The target is a PAAR domain-containing protein from Burkholderia, possibly just one domain of it: MTRSLIVLGNTSTHGGAVQTATTGLMVNGIPVAGHGDILQCPMHGPVALQASGSGMQSNGKAPIRDGDTAACGATLIASRSRVTWAG

The starting binder is an antibody Fv: VH: EVQLVQSGAEVKKPGESLKISCKGSGYTFTDYQIGWVRQMPGKGLEWMGVIYPKESKARYSPSFQGQVTISADKSISTAYLQWSSLKASDTAMYYCARIHIRTSRDDSGYYLDVWGKGTTVTVSS VL: QSVLTQPPSASGTPGQRVTISCSGSSSNIRYLDVYWYQQLPGTAPKLFIYRDDERASGVPDRFSGSKSGTSASLAISGLRSEDEADYYCAAFDMNTGELVFGTGTKVTVL

Folding the sequences together gives this model.
């Protein structure tokens, strides 16, 4: 099943924004985040993103998808993204 | 109806302590963050910091770190902004606001959707 | 810290179009949503525009938002006396981890 990709600036259930996005993929000109990229969380500070999928990687990193989590327990929200990724 | 009700105006002297309140109603208080915004007389809006009452965790803008304490009592749906020793430069209007975070792709964001009416704090000798 | 820069004032006569700029950076406006707040004299701010260009409930359609690169803009077409207020842009800054407000623009109706 597929879910929308998380890109630089997407928020979470804790708020904040994805600060780094190092997969090398782009959605509408915005970089796509991968496993180990950083969410700047207003509650917990900078925390790592955790990919749930075991599928394809880019630059050695699994892309983060809508509903994946950060280390602080926040759930990522793929606002305005239309591009999906198979898990 | 979602509301944030702030405590009344305060007139204080330098060196005194103060704790002002912001009571939320009409929603599940622990599901949202509460932010604090300062507006000095005739000046713009300044972000002070935020609390997530569910975790009792506050974070501060660097300019306000160590200058104020942000706290909450979730049993009475109330957030607080507190000074241990007021200065004349603390004279300002202080707003609390609820931070909206939606989980829908079509309606996501991080913004101040409900504002209190503000608490005027005057600190003068 | 990070600053969103707005002109300190803007003015027009009734019926004119007034545009307010908000200049930011790659850590905020370029990649993150921009919000606009109206503050009428003596009142708390109120959300007018969210997600760059979407009007909040009850906001007249003569208010519109836009964004290009690291700059955002609020336009008021058909200016009316009730539009006389202070206007603030806001965005989250991904480098500092905090919300940031613009410097504010006082709109005067002549």
């Amino acid at each position: 099943m597929t879910r929308s990709l998380i890109v630089l600036g997407n928020t979470s259930t804790h708020g904040g924004a994805v600060q780094t996005a190092t997969t090398g993929l782009m959605v509408n000109g915005i970089p796509v985040a991968g496993h180990g990229d950083i969410l700047q969380c207003p509650m917990h500070g900078p925390v790592a993103l955790q990919a749930s999928g075991s599928g394809m990687q880019s630059n050695g990193k699994a892309p983060i998808r809508d509903g994946d989590t950060a280390a602080c327990g926040a759930t990522l929200i793929a606002s305005r993204s239309r591009v999906t990724w198979a898990g | 109806e979602v509301q944030l009700v702030q405590s009344g105006a305060e007139v204080k002297k330098p060196g005194e302590s103060l704790k002002i309140s912001c009571k939320g109603s009409g929603y599940t208080f622990t599901d949202y963050q509460i932010g604090w915004v300062r507006q000095m007389p005739g000046k713009g809006l300044e972000w002070m910091g935020v609390i997530y009452p569910k975790e009792s965790k506050a974070r501060y803008s660097p300019s306000f770190q160590g200058q104020v304490t942000i706290s909450a009592d979730k049993s009475i749906s109330t957030a607080y902004l507190q000074w241990s020793s007021l200065k004349a430069s603390d004279t300002a209007m202080y707003y609390c606001a609820r931070i909206h975070i939606r989980t829908s792709r079509d309606d996501s964001g991080y913004y101040l959707d409900v504002w209190g009416k503000g608490t005027t704090v005057t600190v003068s000798s | 810290q990070s600053v969103l820069t707005q002109p300190p004032s803007a003015s027009g006569t009734p019926g004119q179009r007034v545009t307010i700029s908000c200049s930011g950076s790659s850590s905020n406006i370029r990649y993150l949503d921009v919000y606009w707040y109206q503050q009428l004299p003596g009142t708390a701010p109120k959300l007018f525009i969210y997600r760059d260009d979407e009007r909040a409930s009850g906001v007249p359609d003569r208010f519109s938002g836009s964004k290009s690169g690291t700059s955002a803009s609020l336009a008021i077409s058909g200016l009316r006396s009730e539009d006389e207020a202070d206007y603030y842009c806001a965005a989250f800054d991904m480098n500092t981890g905090e919300l940031v407000f613009g410097t504010g623009t006082k709109v005067t109706v002549l």

The site is made mostly of target loops: Leu8 and Gly9, the stretch from Thr11 to Gln19, and Cys41 to Gly45, with Gln40 on a strand. Ile30, Asp66, Arg80 and Arg82 also belong to it. Binder residues are marked HC for heavy chain or LC for light chain and numbered sequentially along each; unmarked residues are the target's. Every structure here is a prediction, and every effect on binding is computed from those structures rather than measured. Each round is compared with the best design so far, the template.

We begin with two replacements, HC Asp106→Ile in CDR-H3 and LC Phe92→Ile in CDR-L3. Is their predicted effect on affinity positive, negative or null? Strongly negative. HC Asp106 has no steady contact, whereas the LC Phe92 ring lies against Gly16, Ala17, Gln40 and Pro42. A smaller, branched side chain may fail to span those two stretches, but the variant cannot be placed reliably, and either replacement could be responsible.

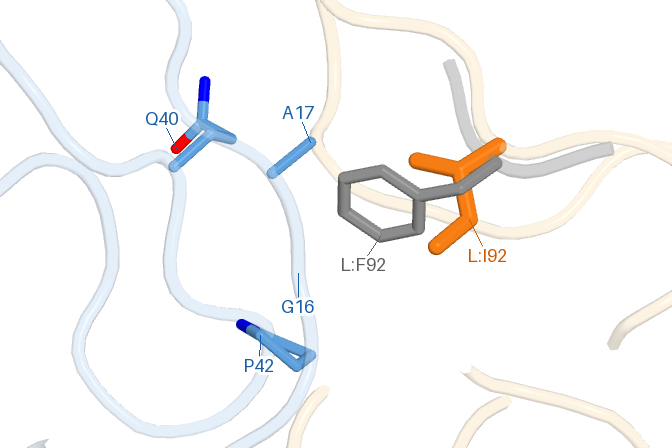
LC Phe92→Ile overlaid on the template's pose near Gly16, Ala17, Gln40 and Pro42, with the old side chain gray, the new one orange and target residues blue. Here and below, any dashes link polar atoms that lie close in one sampled model; the text counts only contacts that most of the models share.

Now take HC Gly109→Arg in CDR-H3. Does modelled binding go up, go down or stay flat? Down, and a long way. The glycine only grazes Thr11, and the variant has no trustworthy pose. Perhaps there is no room for arginine, or the loop needs a backbone shape that glycine allows.

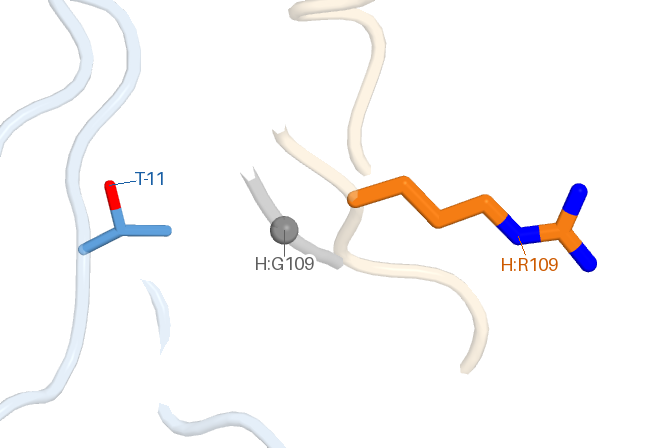
HC Gly109→Arg overlaid on the template's pose beside Thr11.

Is it fair to say that LC Tyr31→Gly, in CDR-L1, outperforms the template in predicted binding? No, it underperforms badly. The tyrosine rests on Leu8 and Ile30, a hydrophobic patch that glycine has no side chain to cover. Losing that cover is the likely cost, though the variant's position is too uncertain to confirm it.

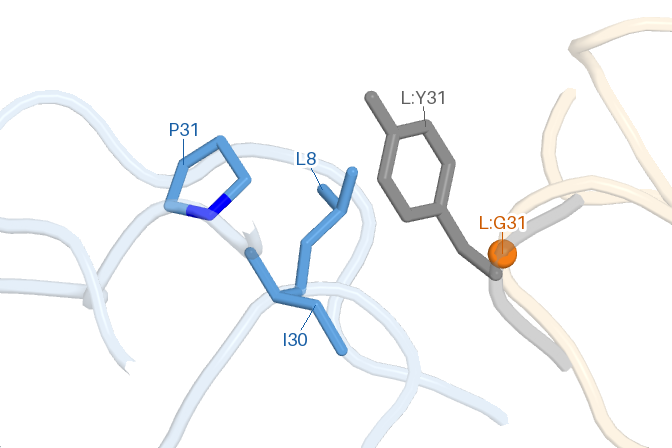
LC Tyr31→Gly overlaid on the template's pose near Leu8, Ile30 and Pro31.

Is binding expected to be worse or better with LC Arg51→Gly in CDR-L2? Worse. The arginine sits close to Arg80, so removing its charge might seem helpful, but it also makes a backbone hydrogen bond to that residue. Glycine may loosen the loop that holds this bond; without a dependable pose, we can only guess.

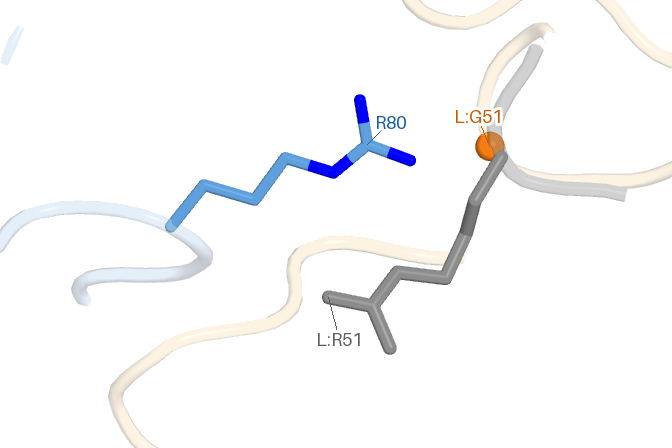
LC Arg51→Gly overlaid on the template's pose beside Arg80.

Does HC Arg59→Tyr, in CDR-H2, compromise predicted recognition of the target? Yes, severely. The arginine lies along Pro42 and Met43 and hydrogen-bonds to the Pro42 backbone. A rigid ring probably cannot reproduce that flexible reach and polar tip, although the variant offers no convincing pose to inspect. The starting design remains the template.

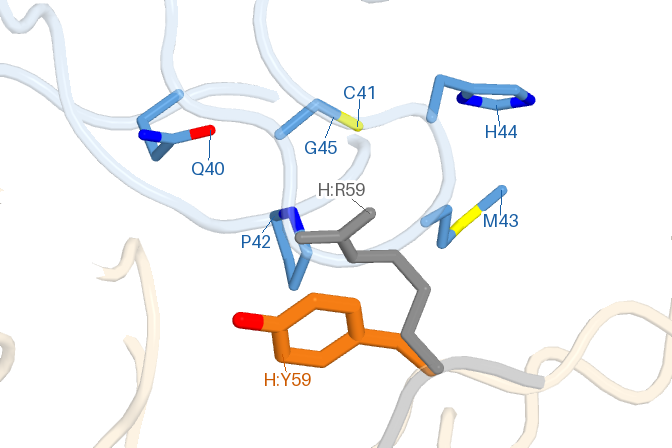
HC Arg59→Tyr overlaid on the template's pose near Gln40 through Gly45.

What about LC Met94→Phe in CDR-L3: is the computed effect positive, negative or null? Positive. Methionine contacts Leu8 and Gln19. Phenylalanine keeps both, adds Gly9 and Ala17, and makes backbone hydrogen bonds to Gln19 and Gln40, which suggests a better-seated loop. Elsewhere, LC Asp33 switches its salt bridge from Arg80 to Arg82, HC Arg59 stops packing against Pro42, and HC Ser108 loses a hydrogen bond to Ser79. This variant becomes the template.

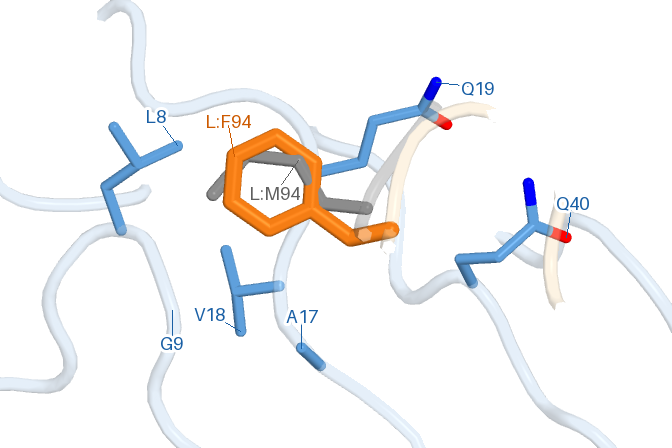
LC Met94→Phe among Leu8, Gly9, Ala17, Gln19 and Gln40.

Next come HC Ala58→Thr in CDR-H2, with HC Ile101→Val and HC Ser108→Pro in CDR-H3. Up, down or flat for predicted binding? Up. The threonine just reaches Met43, and the valine packs against Thr13 and His14, where isoleucine in the template engages only His14. Proline keeps the serine's glancing contact with Thr11, gives up those with Ser79 and Ser81, and may stiffen the loop. The LC Asp33 bridge to Arg82 drops out. We cannot divide the credit, and all three carry forward.

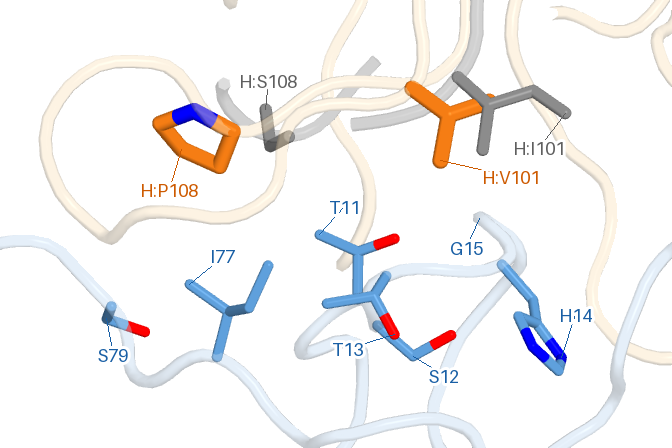
HC Ile101→Val and HC Ser108→Pro near Thr11, Thr13, His14 and Ser79.

Would you say that HC Thr103→Ser in CDR-H3, paired with LC Leu99→Ile in CDR-L3, beats the template? Yes, the prediction says it does. Yet the serine gives up threonine's packing against Thr13, and LC position 99 makes no steady contact with either side chain. LC Asn95 gains a backbone hydrogen bond to Gln40, but the contacts do not really explain the result. Both replacements join the template.

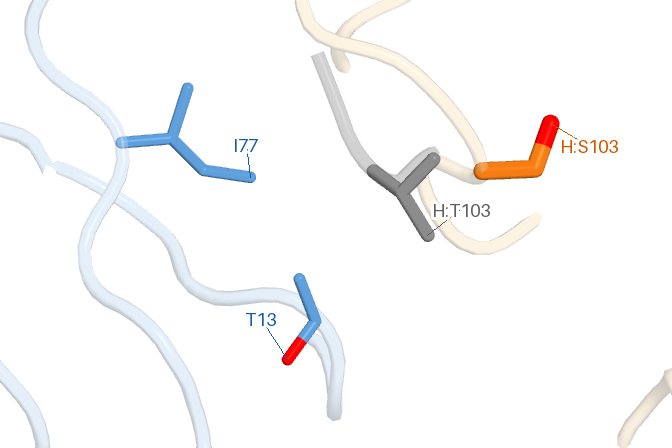
HC Thr103→Ser near Thr13 and Ile77.

Is modelled binding worse or better with HC Lys57→Arg in CDR-H2? Neither; it is about the same. Lysine brushes Met43 and His44, and arginine lies more fully against them, while LC Arg51 no longer sits close to Arg80. The extra contact apparently buys little, and the lysine stays.

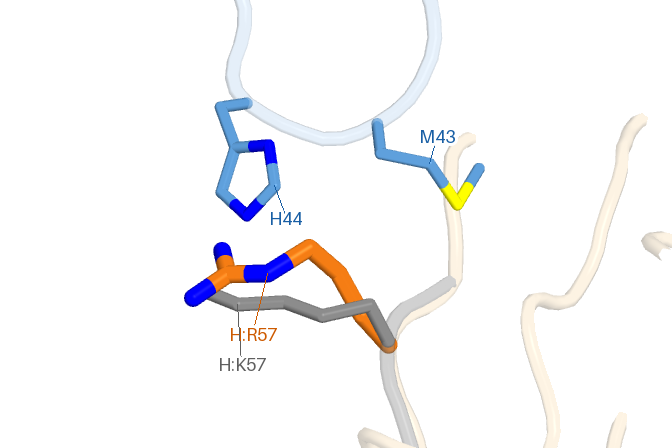
HC Lys57→Arg beside Met43 and His44.

Do HC Gln33→His in CDR-H1 and LC Leu32→Gln in CDR-L1 together compromise recognition? No, predicted recognition improves. The histidine still packs against Met43 but lacks the old hydrogen bond to the His14 backbone. The new LC glutamine keeps Ala17 and lets go of Gly9, and LC Asn95 loses its backbone bond to Gln40. These losses leave the gain unexplained, though a ring may suit Met43 and a polar group may suit a partly exposed position. The pair is carried forward.

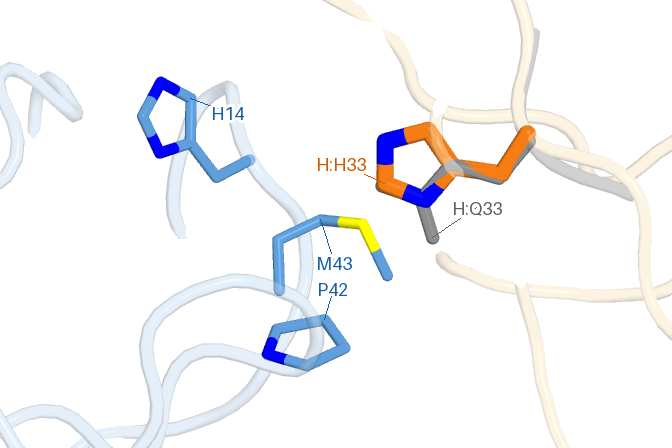
HC Gln33→His near His14, Pro42 and Met43.

Back in CDR-L3, is the expected effect of LC Phe94→Val positive, negative or null? Essentially null. Valine loses Leu8 but packs against Ala17, Gln19 and Gln40, and LC Gln32 picks up Gly9. Both backbone hydrogen bonds, to Gln19 and Gln40, survive. Phenylalanine and valine share these bonds while methionine lacks them, so backbone placement may matter more here than an aromatic ring. The template keeps phenylalanine.

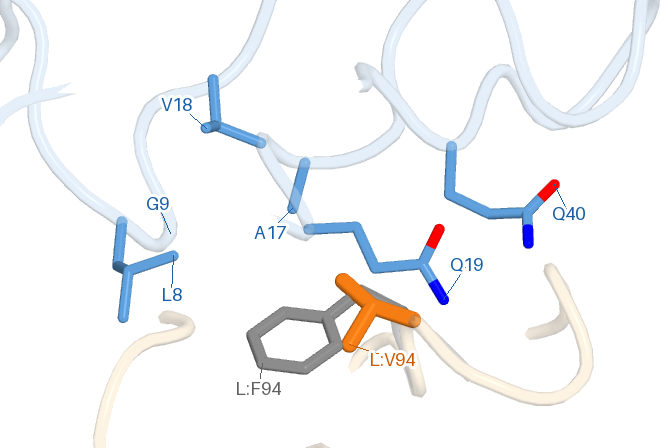
LC Phe94→Val among Leu8, Ala17, Gln19 and Gln40.

After HC Tyr52→Arg in CDR-H2, is computed binding up, down or flat? Roughly flat. Both side chains lie against Met43, so the hydrocarbon stem of arginine can presumably stand in for the ring. The template is unchanged.

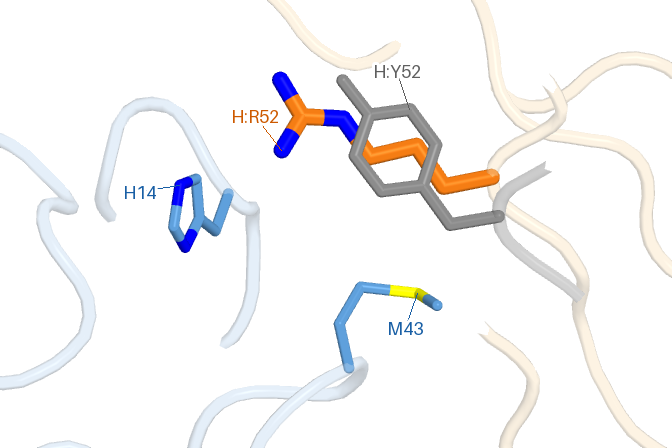
HC Tyr52→Arg near His14 and Met43.

Now combine HC Glu55→Leu and HC Arg59→Lys in CDR-H2 with LC Asn95→Lys in CDR-L3. Can we say this variant outperforms the template? No, it is predicted to fall far short. Leucine cannot make the glutamate's hydrogen bond to His44. HC Arg59, which in this template bonds to the Cys41 backbone and packs against Pro42 and Met43, gives way to a lysine that only skims Gln40 and Pro42. LC Lys95 lacks the asparagine's bond to Gln19, and LC Phe94 loses its own backbone bond there. The combined loss of polar anchors probably explains the fall, with no single culprit isolated.

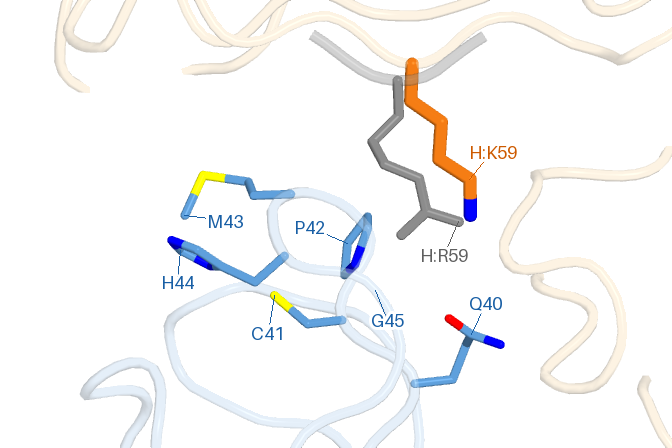
HC Arg59→Lys near Gln40 through Gly45.

Is predicted binding worse or better with HC Glu55→Thr in CDR-H2 plus HC Tyr110→Leu in CDR-H3? Worse. Threonine is polar but short, and the hydrogen bond to His44 again disappears. Leucine holds on to Pro42 but not Gly15, both of which the tyrosine covers. HC Arg59 adds a contact with Gly45, apparently too little to compensate. Either replacement could account for the decline.

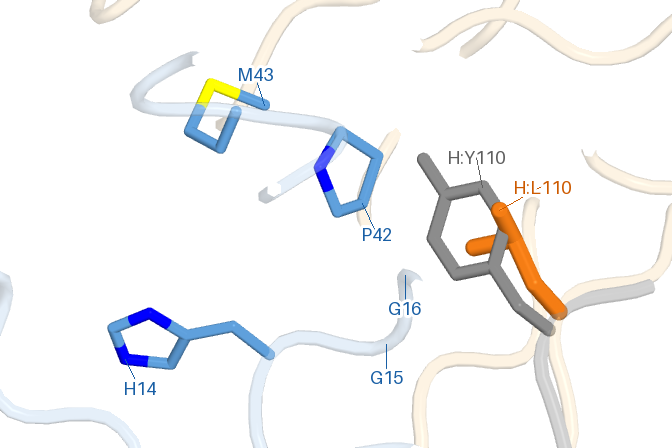
HC Tyr110→Leu near His14, Gly15, Gly16, Pro42 and Met43.

Do HC Ile51→Val in CDR-H2, LC Glu54→Trp in CDR-L2 and LC Asn95→His in CDR-L3 compromise modelled recognition? Yes, they do. HC position 51 grazes Met43 before and after, and LC position 54 has no steady partner in either form. The clearest change is that histidine merely brushes Gln19 and Gln40, where asparagine hydrogen-bonds to Gln19. That makes the lost bond a plausible cause, though the other replacements may act indirectly.

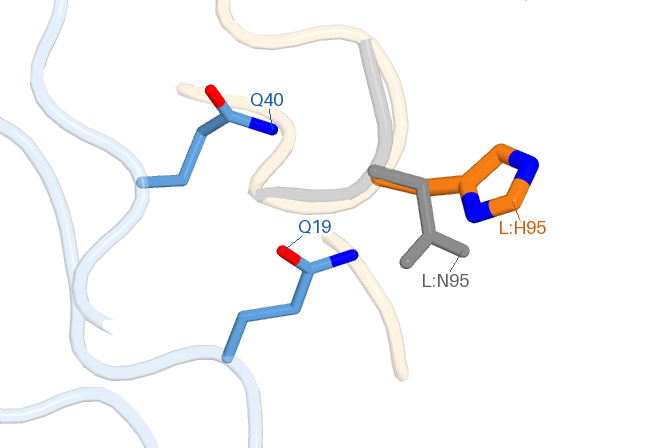
LC Asn95→His beside Gln19 and Gln40.

Consider HC Val101→Asp and HC Pro108→Thr in CDR-H3, with LC Tyr31→Ser in CDR-L1. Is the predicted effect positive, negative or null? Negative. Aspartate trades valine's packing on His14 for faint contacts with Thr13, His14 and Gly15. Serine leaves Leu8 and Ile30 and only grazes Gly9, while the threonine settles against Thr11. Elsewhere, hydrogen bonds form to the Pro42 and Gly9 backbones, but HC Tyr110 loses Gly15 and LC Gln32 loses Ala17. The lost packing seems to outweigh the gains, in keeping with LC Tyr31→Gly, although these three are not tested separately.

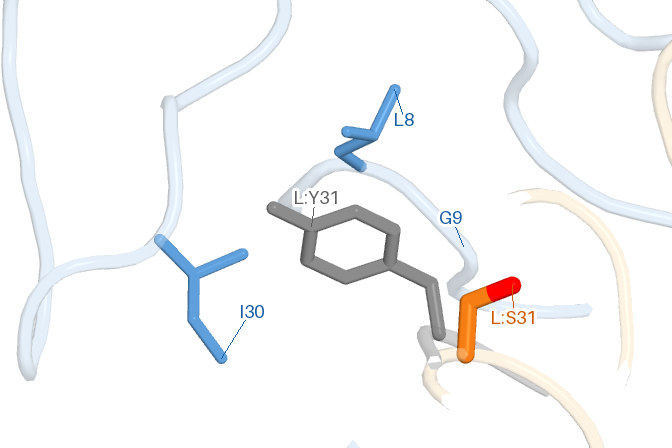
LC Tyr31→Ser near Leu8, Gly9 and Ile30.

The best design overall is therefore the template from round ten, with a confidently modelled interface and far better predicted binding than the start. It carries HC Gln33→His, HC Ala58→Thr, HC Ile101→Val, HC Thr103→Ser and HC Ser108→Pro, along with LC Leu32→Gln, LC Met94→Phe and LC Leu99→Ile.

Its sequence is: VH: EVQLVQSGAEVKKPGESLKISCKGSGYTFTDYHIGWVRQMPGKGLEWMGVIYPKESKTRYSPSFQGQVTISADKSISTAYLQWSSLKASDTAMYYCARIHVRSSRDDPGYYLDVWGKGTTVTVSS VL: QSVLTQPPSASGTPGQRVTISCSGSSSNIRYQDVYWYQQLPGTAPKLFIYRDDERASGVPDRFSGSKSGTSASLAISGLRSEDEADYYCAAFDFNTGEIVFGTGTKVTVL

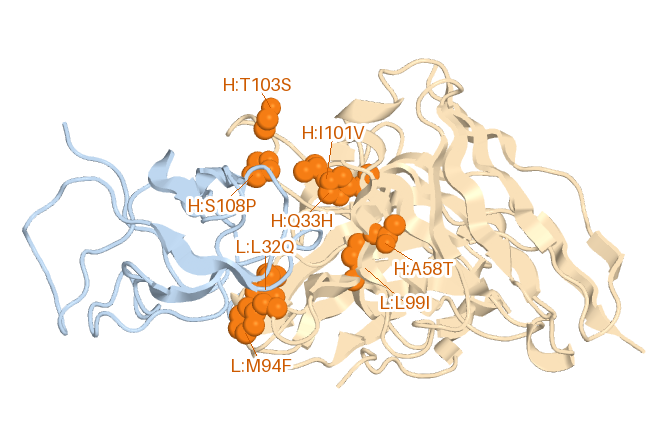
The whole final complex, with the target pale blue, the binder pale orange and side chains that differ from the start as orange spheres.

So what does this target want from a binder? The predictions favor broad rings over its small and hydrophobic residues: LC Tyr31 on Leu8 and Ile30, LC Phe92 across Gly16, Ala17, Gln40 and Pro42, and HC Tyr110 on Gly15 and Pro42. They favor a compact nonpolar HC Val101 against His14, and phenylalanine or valine at LC position 94, with backbone bonds to Gln19 and Gln40. The favored polar anchors are HC Arg59 on the backbone around Cys41 and Pro42, HC Glu55 on His44 and LC Asn95 on Gln19. The final model also shows salt bridges from LC Asp33 to Arg80 and Arg82 and from HC Arg105 to Asp66, though no round tests them. Around Met43, HC positions 52 and 57 tolerate arginine without benefit.

The predictions argue against stripping LC Tyr31 or LC Arg51 down to glycine, putting arginine at HC Gly109, or swapping HC Arg59 for tyrosine. They also discourage shrinking the other rings, charging HC position 101 or giving up the polar anchors, though that evidence comes from replacements made in combination.